# Side-chain changes in a minibinder against a bacterial copper oxidase

The target was a bacterial copper oxidase, or possibly one domain of it.

Target sequence: MTATADKGVIDGLAKQNGVTLGRVLGRGNVGQAEEGPDGKMHATVRIPLDELVFDPGVLVLPHGGHLELEIINDDNNSHCAVLPCNGDSKFIWLVNFSKGRASLELDGPGYYWYGSRTGNDEGGGLTGTIVVGGEVPDEAKLDRPPQPRP

Its site combined a helical stretch, including Leu21 and Leu25, with a largely nonpolar strand surface bearing Val30, Val60, Tyr111 and Val131. The binder was a helical protein of 63 residues.

Starting sequence: SREKALRELISIVRIFRRALKRAKSEEKRRLIIIVMKVVLRTFAKKHPEVKDIVDEIIEKLEQ

Predicted starting complex, target first:
Amino acid sequence: MTATADKGVIDGLAKQNGVTLGRVLGRGNVGQAEEGPDGKMHATVRIPLDELVFDPGVLVLPHGGHLELEIINDDNNSHCAVLPCNGDSKFIWLVNFSKGRASLELDGPGYYWYGSRTGNDEGGGLTGTIVVGGEVPDEAKLDRPPQPRP
Amino acid sequence: SREKALRELISIVRIFRRALKRAKSEEKRRLIIIVMKVVLRTFAKKHPEVKDIVDEIIEKLEQ
């Protein structure tokens, strides 16, 4: 389940990941970020007590751009989130019963995995998907060609 | 191959159609459709041999 370098593409092109995503969506575990008056998208995701999931498990952004993401850890265990941000990563440490925030810049359309690298959290199901909507032809590509960078 | 890509595409479409059938609200259906389009467009990018079929499916979803 590895994203390509600049896209965070779900290898749901592999049948297994598509099955998982469809099951999460079929249970209604999907939410949408809200447009804020500041011109940024905002969303809250929770880690419920004893469930090892993000809720919503699939977060939809109406378009690419800036996302202010809050993650609330309602679980008794500490967790983390490794989050995509324009080909880079941001990290939130989530002490039990705490919350964290990240400001993300996400291109789209496309989708990204994120998850908790704490212990065996990802293996236990603590991963999430951010799906960026909007219509951009493949041939037009975004204005972000790959650049030689560290 | 085109045949392998078609089988995988059919499997993906069935999964999303099932999710759409189970959706409990119009808002959830709209979100699932957005996700489906993104997944399908990503699939067509990786499998250009079925892009025409994928484009037709997406066109129907937009109706």

Initially, the binder's first helix rested against target Gly18 and Leu25, while its second lay across the strands. Each candidate was made from, and compared with, the best design so far, called the baseline. All structures and effects described here are predictions from modelling, with no experimental test behind them.

## Val38Trp + Lys51Arg

Predicted affinity was far lower with Val38Trp + Lys51Arg, and the complex could not be modelled with confidence. Binder Val38, in the second helix, had packed against target Gly110 and Val131, whereas Lys51, in the third, had no stable contact. The bulky indole may not have fitted, although the two changes were not separated.

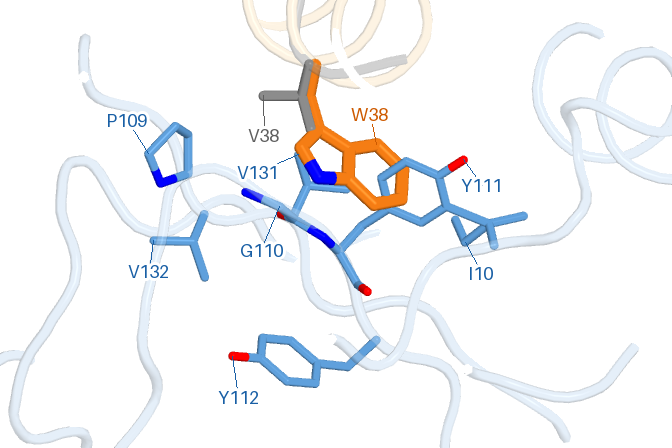
Val38Trp overlaid on the baseline pose near target Gly110, Tyr111 and Val131, with the old side chain gray, the new one orange and target residues blue. Only one of the repeated predictions is pictured each time, with dashes for its possible hydrogen bonds; only those that persist from model to model count as bonds in the text.

## Glu8Ser

Glu8Ser was predicted to diminish binding sharply, leaving the binder's placement uncertain. Binder Glu8, in the first helix, had no persistent contact with the target, so contacts do not explain the result. Serine favors helices less than glutamate does and might have weakened the fold.

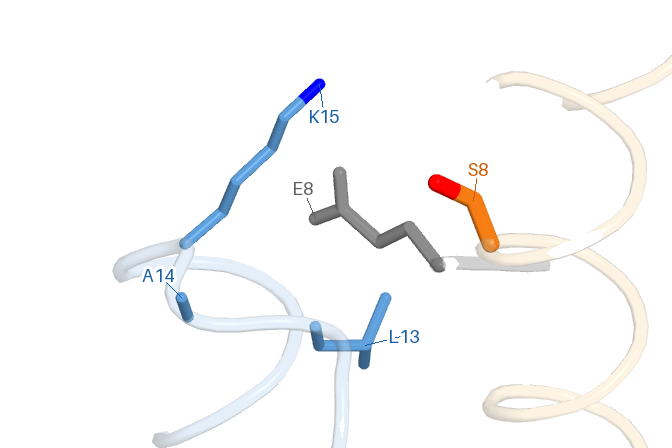
Glu8Ser near target Leu13, Ala14 and Lys15.

## Ile15Leu + Val39Phe

With Ile15Leu + Val39Phe, predicted affinity rose, and this candidate became the baseline. In the binder's first helix, Ile15 had touched target Gly18, whereas Leu15 met target Ile10, Gly22 and Leu25. In the second, Phe39 kept valine's contact with target Tyr111 and also reached target Leu13 and Leu21.

The pose shifted, and binder Ile34 lost its packing against target Val60. Broader hydrophobic burial probably outweighed that loss, though neither change can be credited alone.

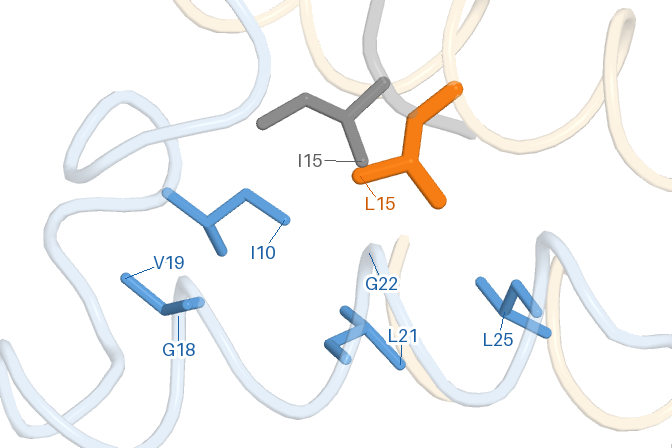
Ile15Leu among target Ile10, Gly18, Gly22 and Leu25.

## Arg22Lys + Lys28Asn + Phe39Leu

Computed binding went down steeply for Arg22Lys + Lys28Asn + Phe39Leu, with no reliable docking arrangement. Binder Arg22 had only grazed target Gly26, and binder Lys28 the target stretch from Gly28 to Val30. Phe39 had packed against target Leu13, Leu21 and Tyr111, making the loss of its ring a plausible but unproven cause.

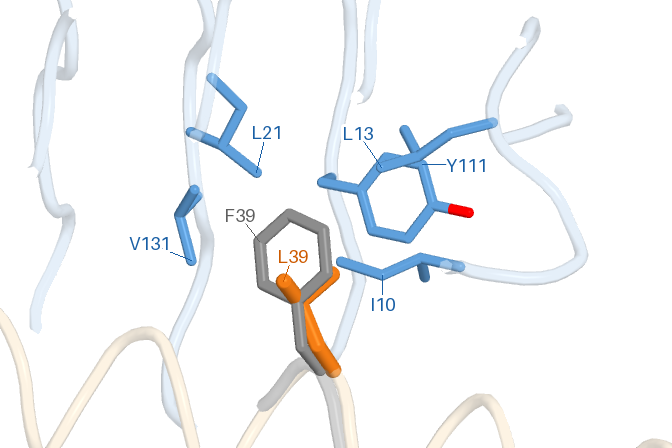
Phe39Leu near target Leu13, Leu21 and Tyr111.

## Phe16Val + Lys28Arg

Phe16Val + Lys28Arg gave a much lower predicted affinity and no trustworthy pose. Binder Phe16 had lain against target Leu25, which the shorter valine might not reach. Arginine preserved the charge at binder position 28, beside target Gly28 to Val30, but its larger tip could also have contributed.

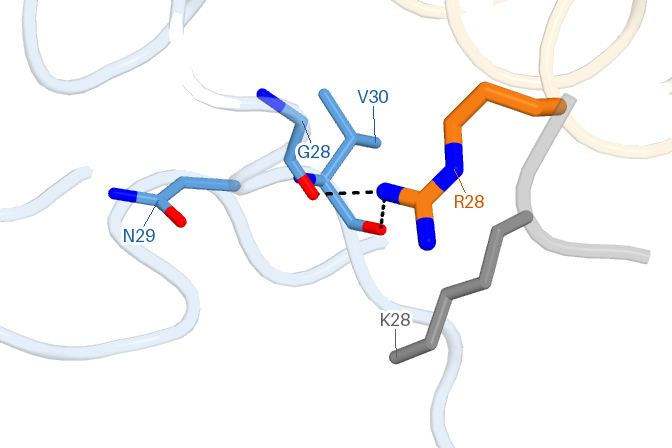
Lys28Arg beside target Gly28, Asn29 and Val30.

## Lys4Glu

Lys4Glu was predicted to boost binding and was carried forward. Neither side chain at this position, early in the binder's first helix, held a contact with the target. Elsewhere, binder Arg22 settled against target Gly26 and binder Lys28 against target Gly28. The effect was presumably indirect: glutamate suits the amino-terminal end of a helix and would offset some of the binder's positive charge.

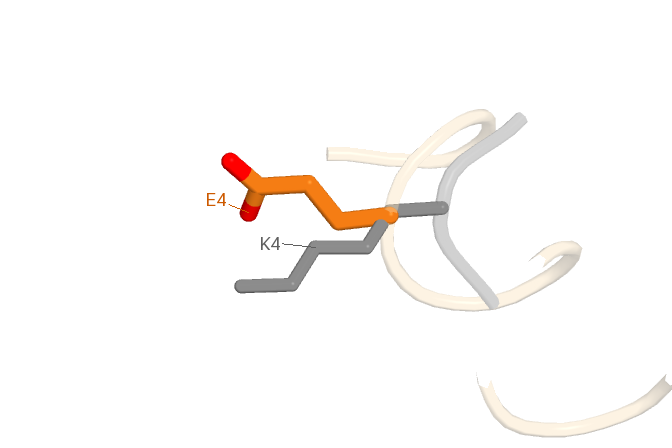
Lys4Glu, with no target residue near enough to be drawn.

## Arg30Lys + Leu31Met + Lys46Arg

Predicted affinity fell markedly with Arg30Lys + Leu31Met + Lys46Arg, all in the binder's second helix. Arg30 had hydrogen-bonded to target Gln32, a bond the shorter lysine did not maintain. Met31 retained leucine's contacts with target Val30, Gly31 and Gln32 but lost Val60. Binder Arg46 merely brushed target Asp6 and Val9, where lysine had held no contact, apparently too little to compensate.

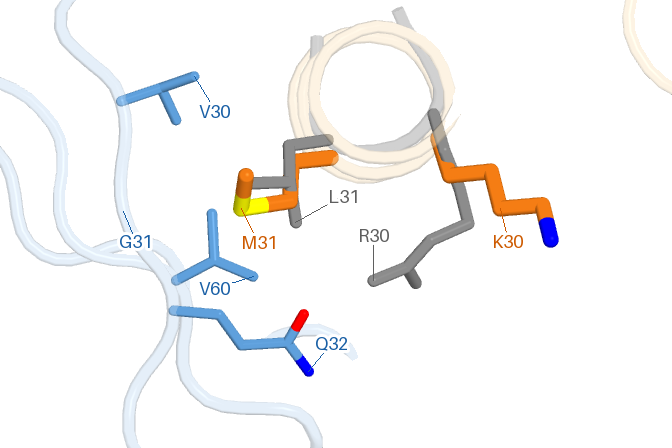
Leu31Met and Arg30Lys against target Val30, Gly31, Gln32 and Val60.

## Ile32Leu + Val35Ala + Glu59Arg

Computed binding went up with Ile32Leu + Val35Ala + Glu59Arg, which became the new baseline. Binder Ile32 had by now only skimmed target Leu25 and Val30, whereas Leu32 packed against Val30. Binder Ala35 kept valine's contact with target Val131, and position 59, in the third helix, had no lasting contact before or after.

Binder Lys28 left target Gly28 to hydrogen-bond with Asn29 and pack against Val30, while binder Arg22 loosened from target Gly26. Alanine may have let the helix sit closer, and both it and leucine favor helices more than their predecessors, but the individual contributions remained unresolved.

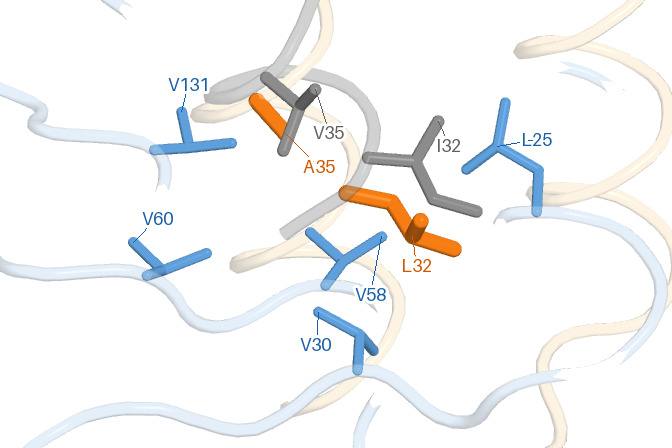
Val35Ala and Ile32Leu near target Leu25, Val30 and Val131.

## Arg22Thr + Val38Leu + Phe39Ile

Arg22Thr + Val38Leu + Phe39Ile was predicted to diminish binding greatly, and no dependable pose emerged. Binder Arg22 had been marginal, next to target Leu25 and Gly26. However, binder Val38 had covered target Gly110, Tyr111 and Val131, and Phe39 target Leu21, Tyr111 and Trp113. Reshaping both neighbors may have spoiled the fit despite preserving their hydrophobic character.

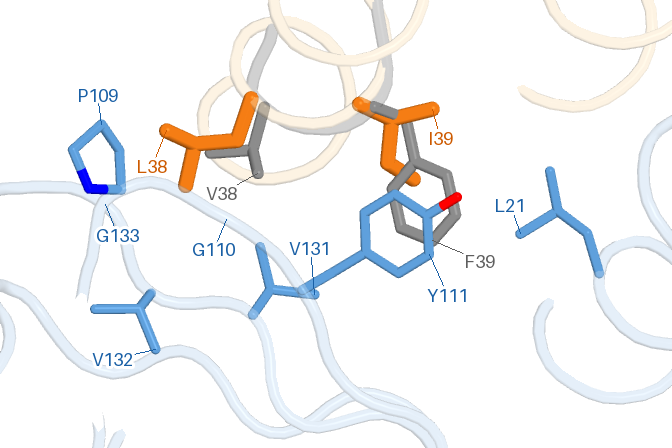
Val38Leu and Phe39Ile superimposed on the baseline pose near target Leu21, Gly110, Tyr111 and Val131.

## Phe16Tyr + Phe39Ile + Lys46Asn

For Phe16Tyr + Phe39Ile + Lys46Asn, predicted affinity was far lower. Binder Phe16 had packed against target Leu21 and Leu25, but tyrosine, with its added hydroxyl, held neither. Binder Ile39 kept target Tyr111 while losing Leu21 and Trp113, and position 46 remained without a stable partner. The pose moved, and binder Val38 also lost target Tyr111. Together, these losses suggested that the phenylalanines helped anchor the binder around target Leu21.

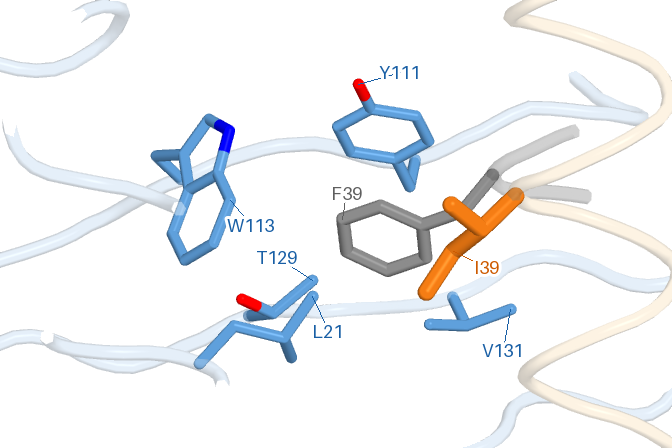
Phe39Ile near target Leu21, Tyr111 and Trp113.

## Ile12Val + Arg22Leu + Lys28Tyr

Ile12Val + Arg22Leu + Lys28Tyr brought a large fall in predicted affinity and left the binding mode unresolved. Binder Ile12 had packed against target Leu21, and binder Arg22 had lightly touched target Leu25 and Gly26. Binder Lys28 had hydrogen-bonded to target Asn29 while lying against Val30, a double role that a rigid ring may reproduce poorly. Any of the changes could have contributed.

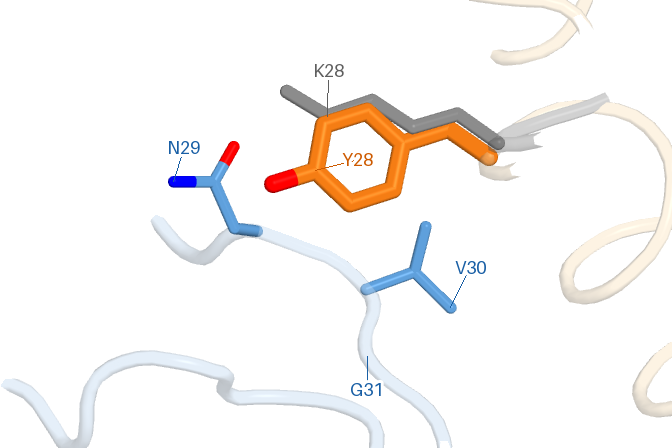
Lys28Tyr placed on the baseline pose beside target Asn29, Val30 and Gly31.

## Leu15Lys + Val38Ile

Predicted affinity was lower with Leu15Lys + Val38Ile. Binder Lys15 kept leucine's contacts with target Leu21 and Gly22 and added Gly18. Binder Ile38 likewise kept target Gly110, Tyr111 and Val131 and added Gly133. The extra contacts may have been outweighed by the cost of a charge beside a nonpolar patch, or by crowding from the larger isoleucine.

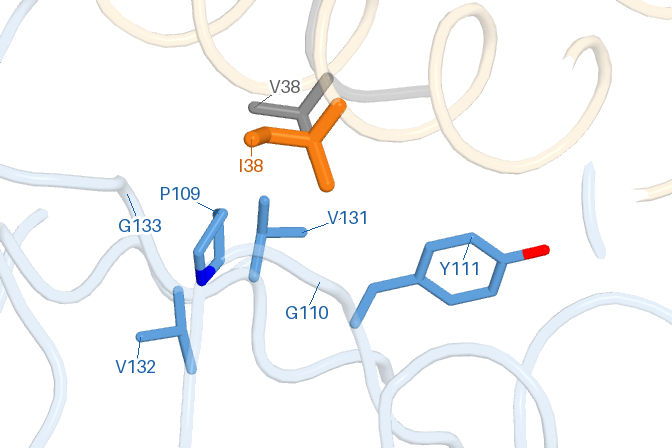
Val38Ile against target Gly110, Tyr111, Val131 and Gly133.

## Ile12Met

Ile12Met left computed binding essentially unchanged, and the baseline was kept. Methionine packed against target Leu21 as isoleucine had, suggesting that this position in the binder's first helix accepted either a branched or a flexible hydrophobic chain.

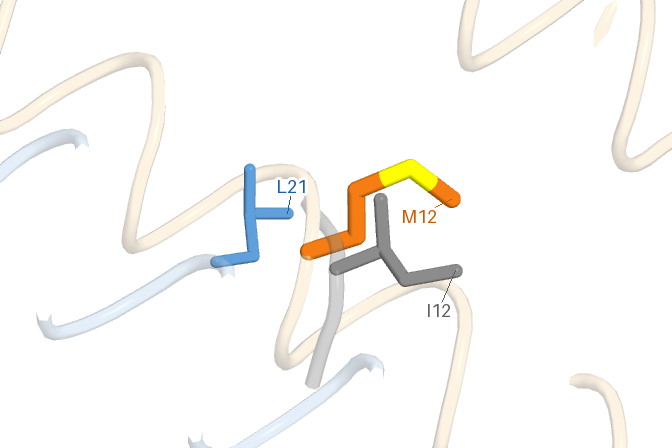
Ile12Met next to target Leu21.

## Ala35Tyr

With Ala35Tyr, predicted affinity fell drastically, and the binder could not be confidently placed. Binder Ala35 had sat directly against target Val131. Since both valine and alanine had been accommodated there, the likely problem was a ring too large for the gap between helix and strand.

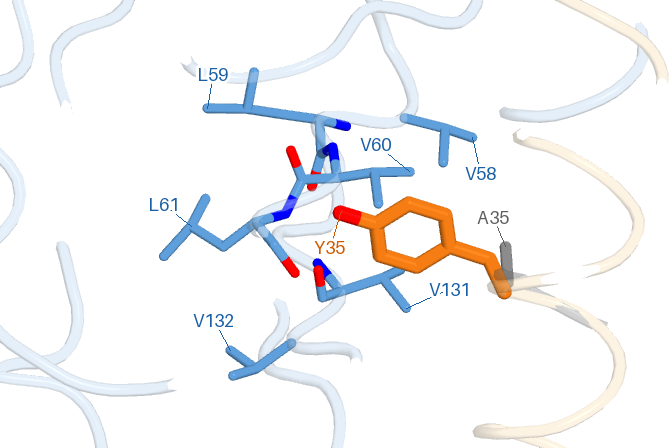
Ala35Tyr overlaid on the baseline pose near target Val58, Val60 and Val131.

## Val38His

Val38His sent computed binding down sharply. The pose shifted, and binder His38 kept target Val131 but exchanged Gly110 and Tyr111 for Pro109, Val132 and Gly133. This single change suggested that a larger, polar ring suited the spot poorly, consistent with the earlier candidates that enlarged this side chain.

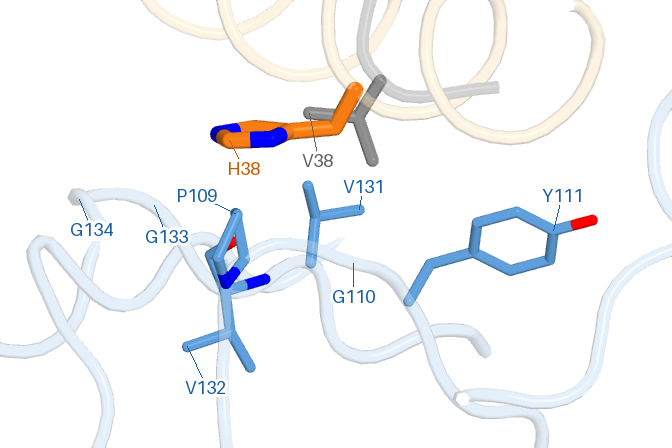
Val38His among target Pro109, Gly110, Tyr111 and Val131 to Gly134.

## Leu32Val + Ile34Leu

Predicted affinity was much lower for Leu32Val + Ile34Leu. Binder Val32 still packed against target Val30, and binder Leu34 engaged target Val60 and Gly133, which isoleucine had only grazed. The contacts therefore offered no explanation, though valine's weaker preference for helices might have mattered.

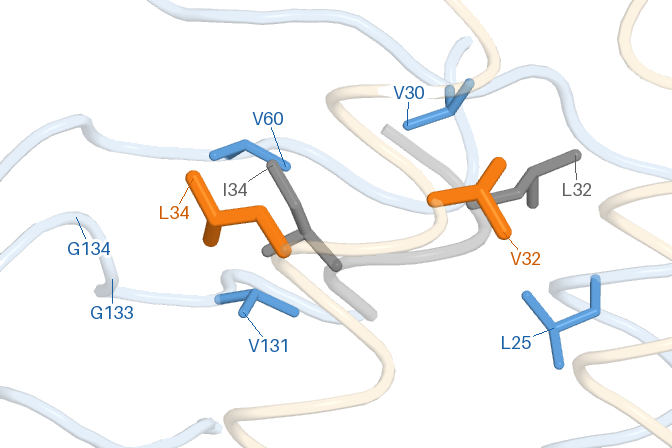
Ile34Leu and Leu32Val near target Val30, Val60 and Gly133.

## Leu31Tyr + Val38Leu

Leu31Tyr + Val38Leu was predicted to diminish binding severely, and modelling gave no convincing pose. Binder Leu31 had nestled among target Val30, Gly31, Gln32 and Val60, and binder Val38 against target Gly110, Tyr111 and Val131. Either enlargement could have pushed the second helix off the strands.

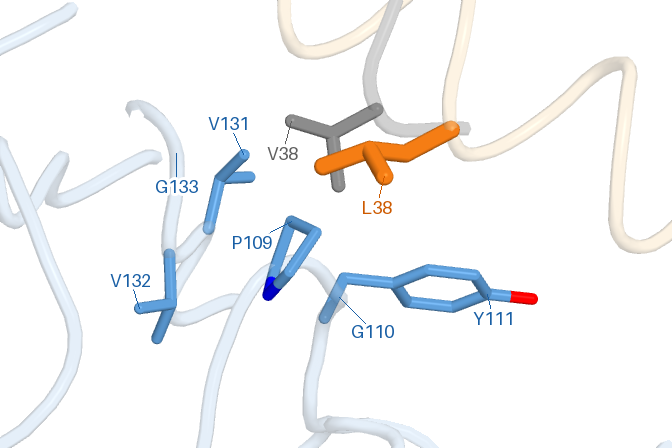
Val38Leu superimposed on the baseline pose near target Gly110, Tyr111 and Val131.

## The resulting design

The best design carried Lys4Glu + Ile15Leu + Ile32Leu + Val35Ala + Val39Phe + Glu59Arg. Its predicted affinity was far higher than that of the starting design, and its interface was modelled with confidence.

Final sequence: SREEALRELISIVRLFRRALKRAKSEEKRRLLIIAMKVFLRTFAKKHPEVKDIVDEIIRKLEQ

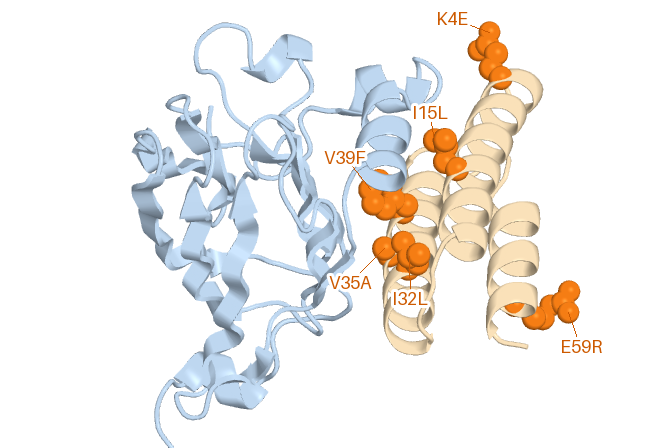
The final complex, with the target pale blue, the binder pale orange and side chains that differ from the start shown as orange spheres.

## What the target wants from a binder

On the target helix, the predictions favored nonpolar cover for Leu21 and Leu25, supplied by binder Leu15, Phe16, Ala19 and either isoleucine or methionine at position 12. Binder Phe39 linked this patch to target Tyr111 and Trp113, with binder Thr42 also resting on Tyr111.

Across the strands, they favored small binder residues, Ala35 and Val38, over target Val131, and leucines at binder positions 31 and 32 around target Val30. Long polar side chains completed the edge, with binder Lys28 bonding to target Asn29 and binder Arg30 to target Gln32. Glutamate was preferred at binder positions 4 and 8, despite making no steady contact.

The clearest things to avoid were tyrosine at binder position 35, histidine at 38 and serine at 8. Other enlargements at 38, replacement of either interface phenylalanine, changes at 28 or 31 and a charge at 15 also accompanied lower predicted affinity, although only in combination with other changes.